The starting design is an antibody Fv modelled against a DUF1040 family protein from Herbaspirillum sp. SJZ107. All structures and binding outcomes here are computed predictions, not laboratory measurements.

Target: MPTMRDPARIDEVLKLLREVWTLEPDLRLGQLIYNAARISEPGLSDVFSIEDSSLYKGLARYLEQIQVDRSLKPTNE

Starting design: VH: EVQLVESGGGLVQPGGSLRLSCAASGFTLSSYAMHWVRQAPGKGLEWVGALYTDGSTNYNSNLKSRFTISRDTSKNTVYLQMNSLRAEDTAVYYCAREYIKGGAFLFDYWGQGTLVTVSS VL: DIQMTQSPSSLSASVGDRVTITCRASESIFGFLSWYQQKPGKAPKLLIYNANSLQSGVPSRFSGSGSGTDFTLTISSLQPEDFATYYCKQDKSYPWTFGQGTKVEIK

Co-folded model of the target and the binder:
Amino acid sequence: MPTMRDPARIDEVLKLLREVWTLEPDLRLGQLIYNAARISEPGLSDVFSIEDSSLYKGLARYLEQIQVDRSLKPTNE
Amino acid sequence: EVQLVESGGGLVQPGGSLRLSCAASGFTLSSYAMHWVRQAPGKGLEWVGALYTDGSTNYNSNLKSRFTISRDTSKNTVYLQMNSLRAEDTAVYYCAREYIKGGAFLFDYWGQGTLVTVSS
Amino acid sequence: DIQMTQSPSSLSASVGDRVTITCRASESIFGFLSWYQQKPGKAPKLLIYNANSLQSGVPSRFSGSGSGTDFTLTISSLQPEDFATYYCKQDKSYPWTFGQGTKVEIK
């Protein structure tokens, strides 16, 4: 039988994706996914082959960098 | 304060070897991808290669077999080992810290550079 | 490898002039282009990232535009401290590549 991926990962990945995208709302979803994939796998030629765990790591690093940048900028909230 | 200081440049004969050092301060070197970029006198910039946070490397294919990037995390230092040097390798060698902003891979801090001259 | 071609290779301009430098990629790099300024004897300094985003601390007279293969750096009112060589760099695909540079000389 083929190895099945854990469905519980779906909610984890989507929560992080939403968090990053909410902070970068001007990005198209495809841009966001592509950017995250590039961060975790430098030299990646396409996103078709990326594992969800690697994409998750890329999203986490992306979020960290956004939070650093925002600590250096004033807000109008 | 982030600083990068290259050293180890100098005059070397064709076919020789040289190891450049880049000492980092103000940040943990292993938390950032580190790059080497060179500039021949009066010429433009050329990317040499990178050492990523996971220890993997990527090189400009024209230089791959002759140059190696490594680090010593206990010394917060990245190295460029250059072998089989040729006259066209004469350049100022910069190390640069990778910074990811808006999904782009950028160089936010550079060292002052160290000159390598390959000449008989 | 993605080739980056800058135009012009050099230019002379007066203080106050509007200066435009172009950069063309040999294939689409989407918007993964940055601009660097290099003054003699110094390391390059980041000016613009993602084609049109201004790096913190860079004067607002600098701006960038373009997408795909054609990109432009503009200095709206040239200042004496803007004497430098300007490089574009693509970060779409390895190896990262730079344009050959554009030397801006103050007339």

The prefixes H: and L: mark the binder's heavy and light chains, each numbered sequentially; target residues have no prefix.

The Fv sits across target helices and an adjoining loop. In CDR-H3, H:Y99 lies against Q65 and D69 and hydrogen bonds to D69, H:I100 rests on I39, and H:F105 covers R38 and I39. In CDR-L1, L:F30 and L:F32 meet Y34, with L:F32 also reaching R38. In CDR-L3, L:D91 and L:K92 make backbone hydrogen bonds with R38, and L:D91 adds a salt bridge. H:Y52 and L:Y94 contact P42 in the target's loop.

## Variant 1: light-chain rings

With L:F30L/L:Y94D, computed binding goes down sharply. The original rings lie against Y34 and P42, and the model cannot place the variant reliably. Leucine offers Y34 less flat surface, and aspartate brings a charge to a nonpolar proline, so either change could be responsible.

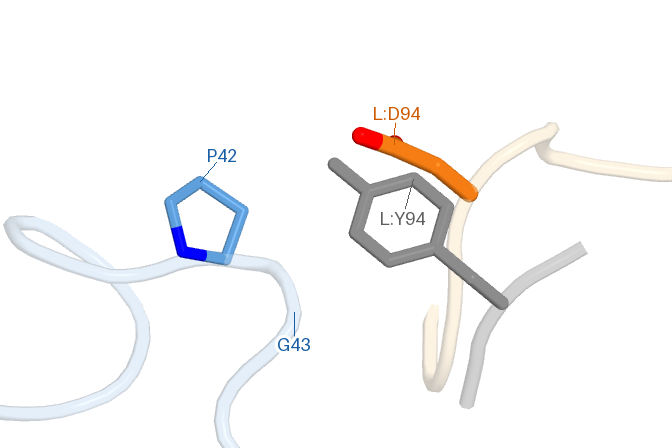
L:Y94D beside target P42 and G43, with the old side chain in gray, the new one in orange and target residues in blue. Dashes in these pictures mark polar contacts in a single prediction; only those that persist from model to model count as bonds in the text.

## Variant 2: a charge reversal

L:D91K lowers predicted affinity. Aspartate pairs with the positive R38, whereas lysine would bring a longer side chain of like charge. Repulsion or crowding is a reasonable inference, although the new pose is too uncertain to show either.

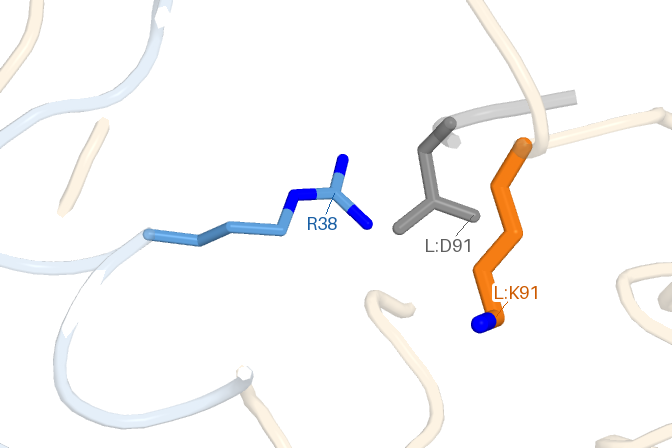
L:D91K next to target R38.

## Variant 3: the CDR-H3 aromatics

H:Y99K/H:F105W is less likely to bind, by the model, and has no dependable pose. Lysine could in principle pair with D69, but it gives up the ring lying along Q65 and D69. Tryptophan may be too bulky for the space over R38 and I39. The two effects cannot be separated here.

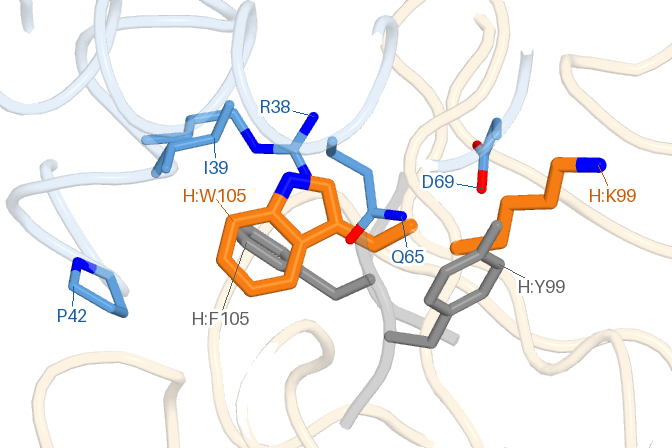
H:Y99K/H:F105W with target R38, I39, P42, Q65 and D69.

## Variant 4: glutamine and serine

H:Y52Q/H:G103S leaves predicted affinity about the same. H:Q52 only grazes P42, where tyrosine sits against it. H:S103 makes a backbone hydrogen bond with R38, which glycine merely brushes. The pose shifts, bringing H:I100 against Q65 and L:S93 against G43, and giving H:G102 a backbone hydrogen bond with Y62. Gains and losses may cancel, and the changes are not kept.

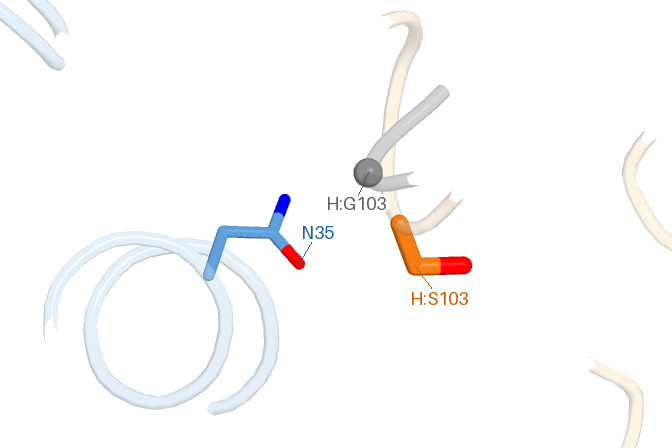
H:G103S near target N35, with the old binder superimposed on the new pose.

## Variant 5: threonine at H:100

H:I100T makes predicted affinity much lower. Isoleucine forms a hydrophobic contact with I39, and with threonine the model finds no convincing placement. Both side chains branch at the beta carbon, but threonine is shorter and polar, which suggests that this site needs isoleucine's reach, its nonpolar character, or both.

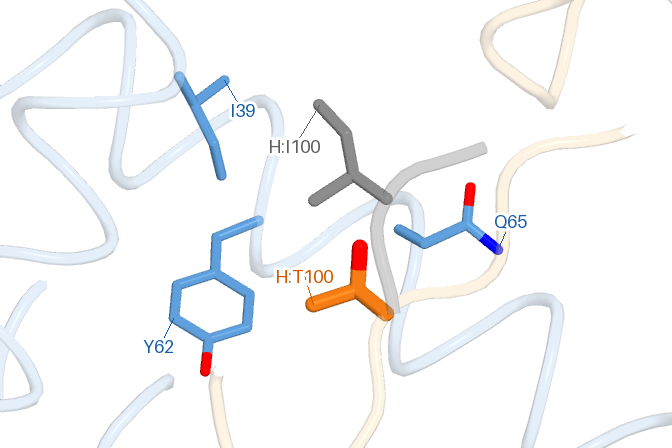
H:I100T among target I39, Y62 and Q65.

## Variant 6: valine and asparagine

Computed binding falls steeply for H:I100V/L:F32N, and the pose becomes uncertain. Valine stays nonpolar but has less reach toward I39, while asparagine removes the ring that meets Y34 and R38. Lost packing is a plausible cause, but this pair does not tell us whether valine alone would be tolerated.

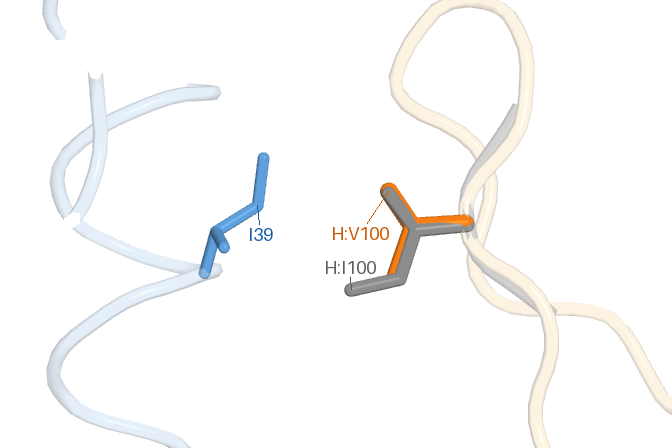
H:I100V beside target I39, with the variant superimposed on the earlier design's pose.

## Variant 7: around target R38

H:G103H/L:D91N is about as likely to bind as the starting design, by the model. Unlike glycine, histidine fits against Y34, N35 and R38, with a hydrogen bond to N35 and a backbone hydrogen bond with R38. L:N91 keeps its backbone bond with R38 but cannot form the salt bridge. In the shifted pose, H:Y32 meets V68, H:Y52 meets R61 and H:T53 hydrogen bonds to E64. The added contacts bring no net gain, and neither change is kept.

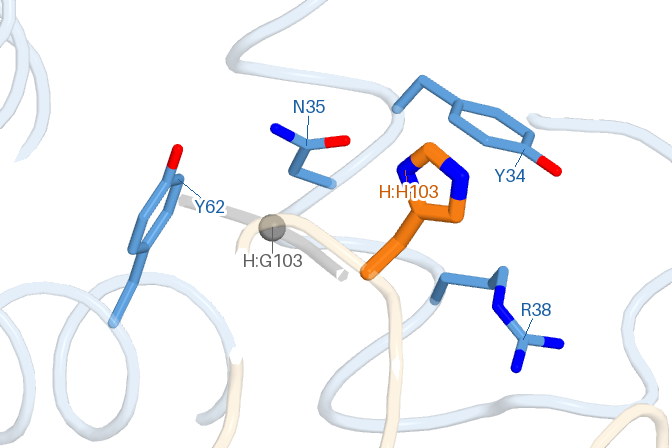
H:G103H with target Y34, N35, R38 and Y62.

## Variant 8: glutamate at H:99

Predicted affinity is lower with H:Y99E. Glutamate removes the ring along Q65 and D69 and would put a negative charge near that aspartate. Both could hurt, though there is no reliable pose to confirm it.

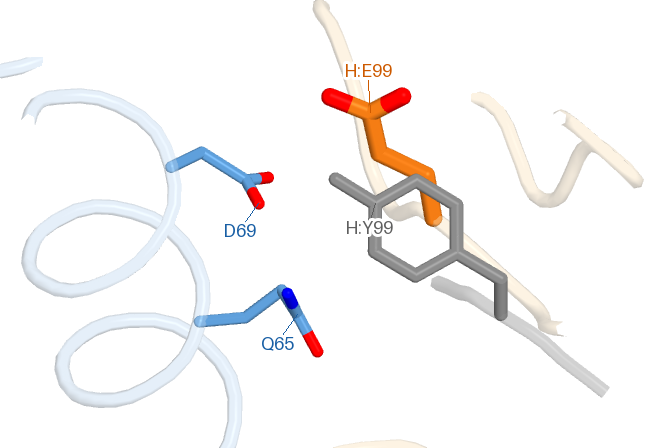
H:Y99E beside target Q65 and D69.

## Variant 9: leucine and proline

H:F105L/L:Y94P leaves computed binding essentially level. Leucine keeps the contact with I39 but not with R38, while proline meets G43 as well as P42. As the pose moves, H:I100 gains Q65 and L:D91 loses its salt bridge. Smaller nonpolar residues seem acceptable in this combination, but the starting design remains the best design so far.

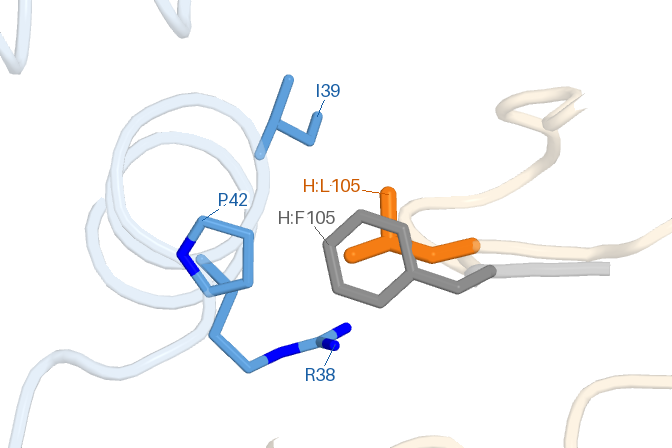
H:F105L with target R38, I39 and P42.

## Variant 10: phenylalanine at H:99

With H:Y99F, computed binding goes up sharply. Removing the hydroxyl costs the hydrogen bond to D69, yet the ring stays against Q65 and D69 and now reaches V68. Its neighbour H:I100 also settles against Q65 and forms a backbone hydrogen bond with it.

A hydroxyl must shed water to enter an interface, and its hydrogen bond does not always repay that cost. The plain ring probably lets the loop sit better on this helix. H:Y99F is carried forward.

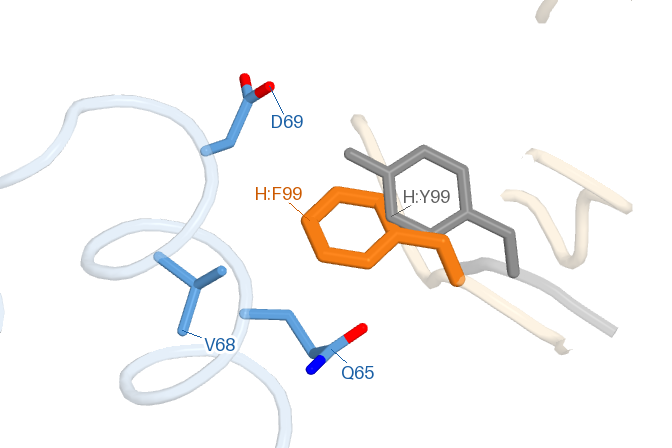
H:Y99F with target Q65, V68 and D69.

## Variant 11: glutamine and alanine

By the model, H:S31Q/H:I100A is far less likely to bind than the best design so far, and its placement is unresolved. Before the changes, H:S31 has a backbone hydrogen bond with R61, and H:I100 contacts I39 and Q65. Alanine would leave much of the isoleucine's space empty. That reading agrees with variant 5, although H:S31Q may contribute.

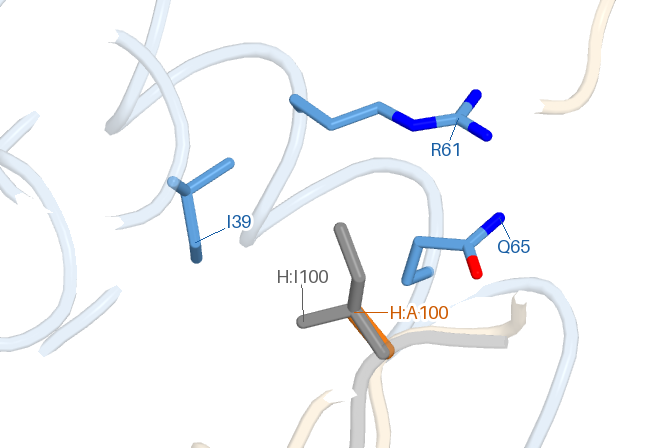
H:I100A near target I39, R61 and Q65, with the variant superimposed on the earlier design's pose.

## Variant 12: neighbours in CDR-L3

Predicted affinity is higher with L:S93K/L:Y94Q. L:S93 has no lasting contact, whereas lysine lies against G43. L:Q94 keeps the contact with P42 and adds a hydrogen bond between their backbones. L:W96 also comes against P42, while L:D91 loses its salt bridge with R38.

The gain may reflect a closer fit of CDR-L3 to the target's loop, and neither change can take sole credit. Both are carried forward with H:Y99F.

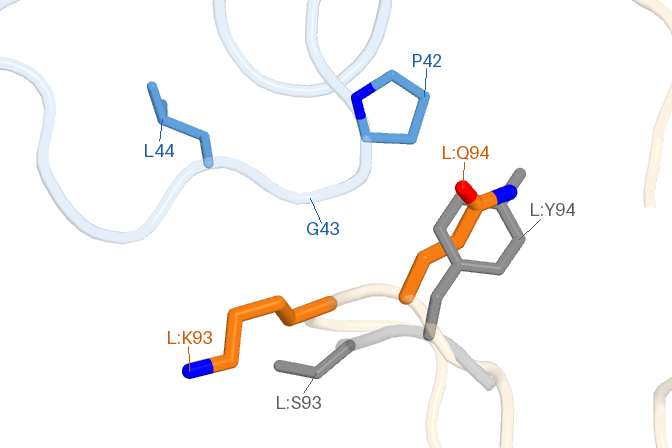
L:S93K/L:Y94Q along target P42, G43 and L44.

## Variant 13: aspartate and methionine

H:G103D/L:W96M sends computed binding far down, leaving no trustworthy pose. In the best design so far, H:G103 makes backbone hydrogen bonds with R38 and Y62, and L:W96 touches P42. Serine and histidine are tolerated at H:103 in earlier pairs, so simply adding a side chain is an unlikely explanation. A poorly accommodated charge or the missing tryptophan ring could be the cause.

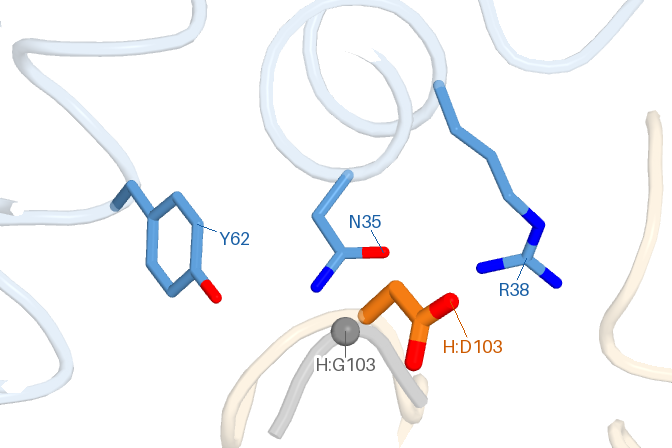
H:G103D among target N35, R38 and Y62.

## Variant 14: CDR-H1 and CDR-L3

H:Y32D/L:K92W has much lower predicted affinity. H:Y32 only skims R61, Q65 and V68, and L:K92 is similarly loose against Y34, R38 and P42. These faint contacts do not explain so large a drop, and the variant cannot be placed with confidence.

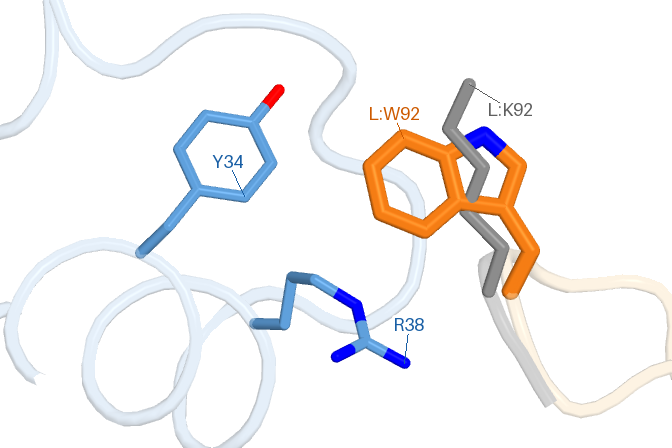
L:K92W near target Y34 and R38.

## Variant 15: both CDR3 loops

The model rates H:G102D/L:Q94Y far less likely to bind and settles on no clear pose. H:G102 lightly touches N35 and Y62, where aspartate might crowd the site or strain the loop. Restoring tyrosine at L:94 may undo the backbone bond with P42. Earlier designs accommodate that tyrosine, so suspicion leans toward H:G102D, but it is not tested alone.

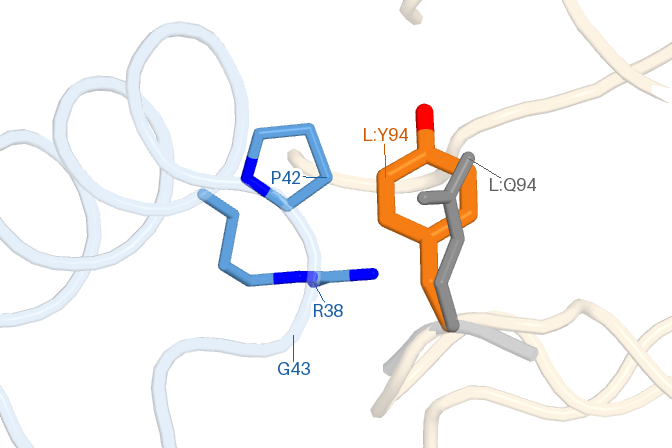
L:Q94Y with target R38, P42 and G43.

## Variant 16: around target I39

With H:I100T/H:F105D, predicted affinity is far lower. Both original side chains lie against I39, and both replacements are polar. Aspartate might seem a partner for R38, but no credible pose emerges to support that. H:I100T is already very damaging alone in variant 5, so the cost of H:F105D is unknown.

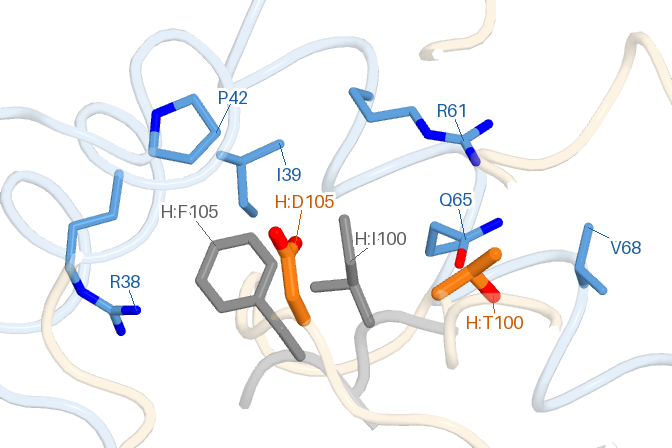
H:I100T/H:F105D with target R38, I39, P42, R61, Q65 and V68, the variant superimposed on the earlier design's pose.

## Variant 17: serine at H:101

Computed binding goes down with H:K101S. Lysine lies against D69 and forms a salt bridge with it, despite the nearby positive K73; serine makes no consistent contact. The backbone hydrogen bonds of H:S31 with R61 and H:I100 with Q65 also vanish, though L:K92 gains one with R38. The lysine's hold on D69 appears to outweigh any repulsion from K73, and H:K101 stays.

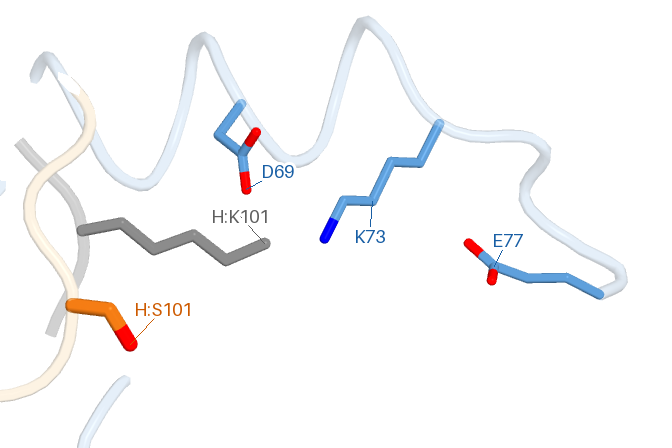
H:K101S near target D69, K73 and E77.

## Variant 18: glutamine and leucine

H:Y52Q/H:F107L is more likely to bind, by the model. Glutamine rests on P42 as tyrosine does, and neither residue at H:107 keeps in contact with the target. L:K92 gains a backbone hydrogen bond with R38, while L:W96 leaves P42.

The contacts do not clearly explain the gain. H:Y52Q is part of a neutral pair in variant 4, so H:F107L may help by adjusting CDR-H3 from within, but neither change is isolated. Both are kept.

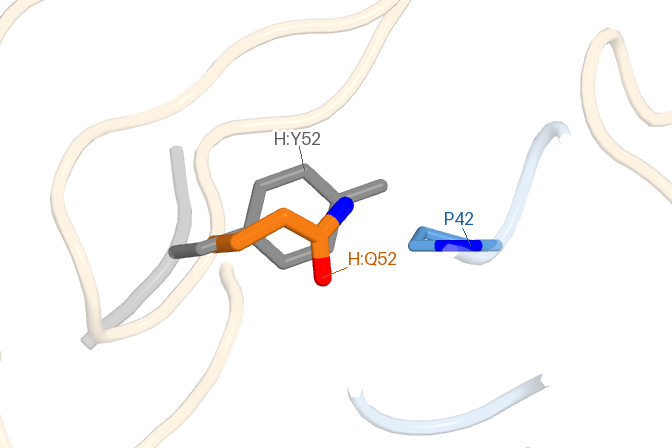
H:Y52Q beside target P42.

## The final design

Variant 18 is the best overall. It carries H:Y52Q/H:Y99F/H:F107L/L:S93K/L:Y94Q, its modelled interface is confident, and its predicted affinity is far higher than that of the starting design.

Final design: VH: EVQLVESGGGLVQPGGSLRLSCAASGFTLSSYAMHWVRQAPGKGLEWVGALQTDGSTNYNSNLKSRFTISRDTSKNTVYLQMNSLRAEDTAVYYCAREFIKGGAFLLDYWGQGTLVTVSS VL: DIQMTQSPSSLSASVGDRVTITCRASESIFGFLSWYQQKPGKAPKLLIYNANSLQSGVPSRFSGSGSGTDFTLTISSLQPEDFATYYCKQDKKQPWTFGQGTKVEIK

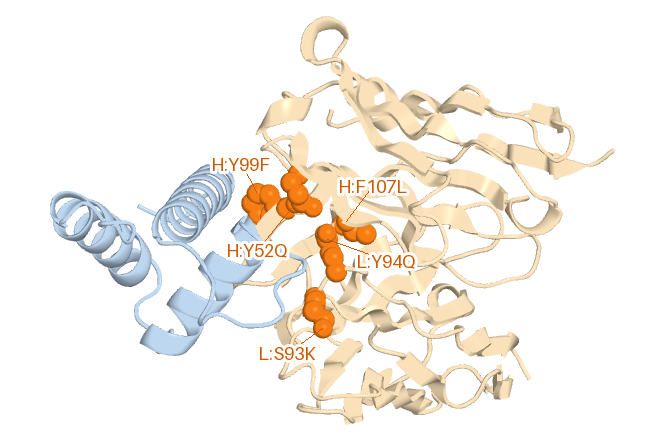
The whole final complex, with the target in pale blue, the binder in pale orange and side chains that differ from the start as orange spheres.

## What this target wants

The predictions favor an interface built around a hydrophobic CDR-H3. The clearest evidence comes from single changes: phenylalanine at H:99 against Q65, V68 and D69; isoleucine at H:100 against I39 and Q65; and lysine at H:101 paired with D69. H:105 appears to suit a nonpolar side chain over I39, with leucine tolerated in one combination.

Around this core, the favored design keeps aromatic rings at L:30 and L:32 against Y34. It holds R38 through backbone hydrogen bonds involving H:G103, L:D91 and L:K92, while the salt bridge to R38 appears dispensable. L:K93, L:Q94 and H:Q52 fit the target's loop at P42 and G43. H:S31 bonds with R61 and H:D54 forms a salt bridge with K57, though neither is tested alone.

The predictions argue against a smaller or polar residue at H:100, a charge at H:99, a positive charge at L:91 and removal of the lysine at H:101. Less firmly, because the evidence comes from paired changes, they also disfavor removing the CDR-L1 rings or introducing aspartate at H:32, H:102, H:103, H:105 or L:94, even where a target arginine lies nearby.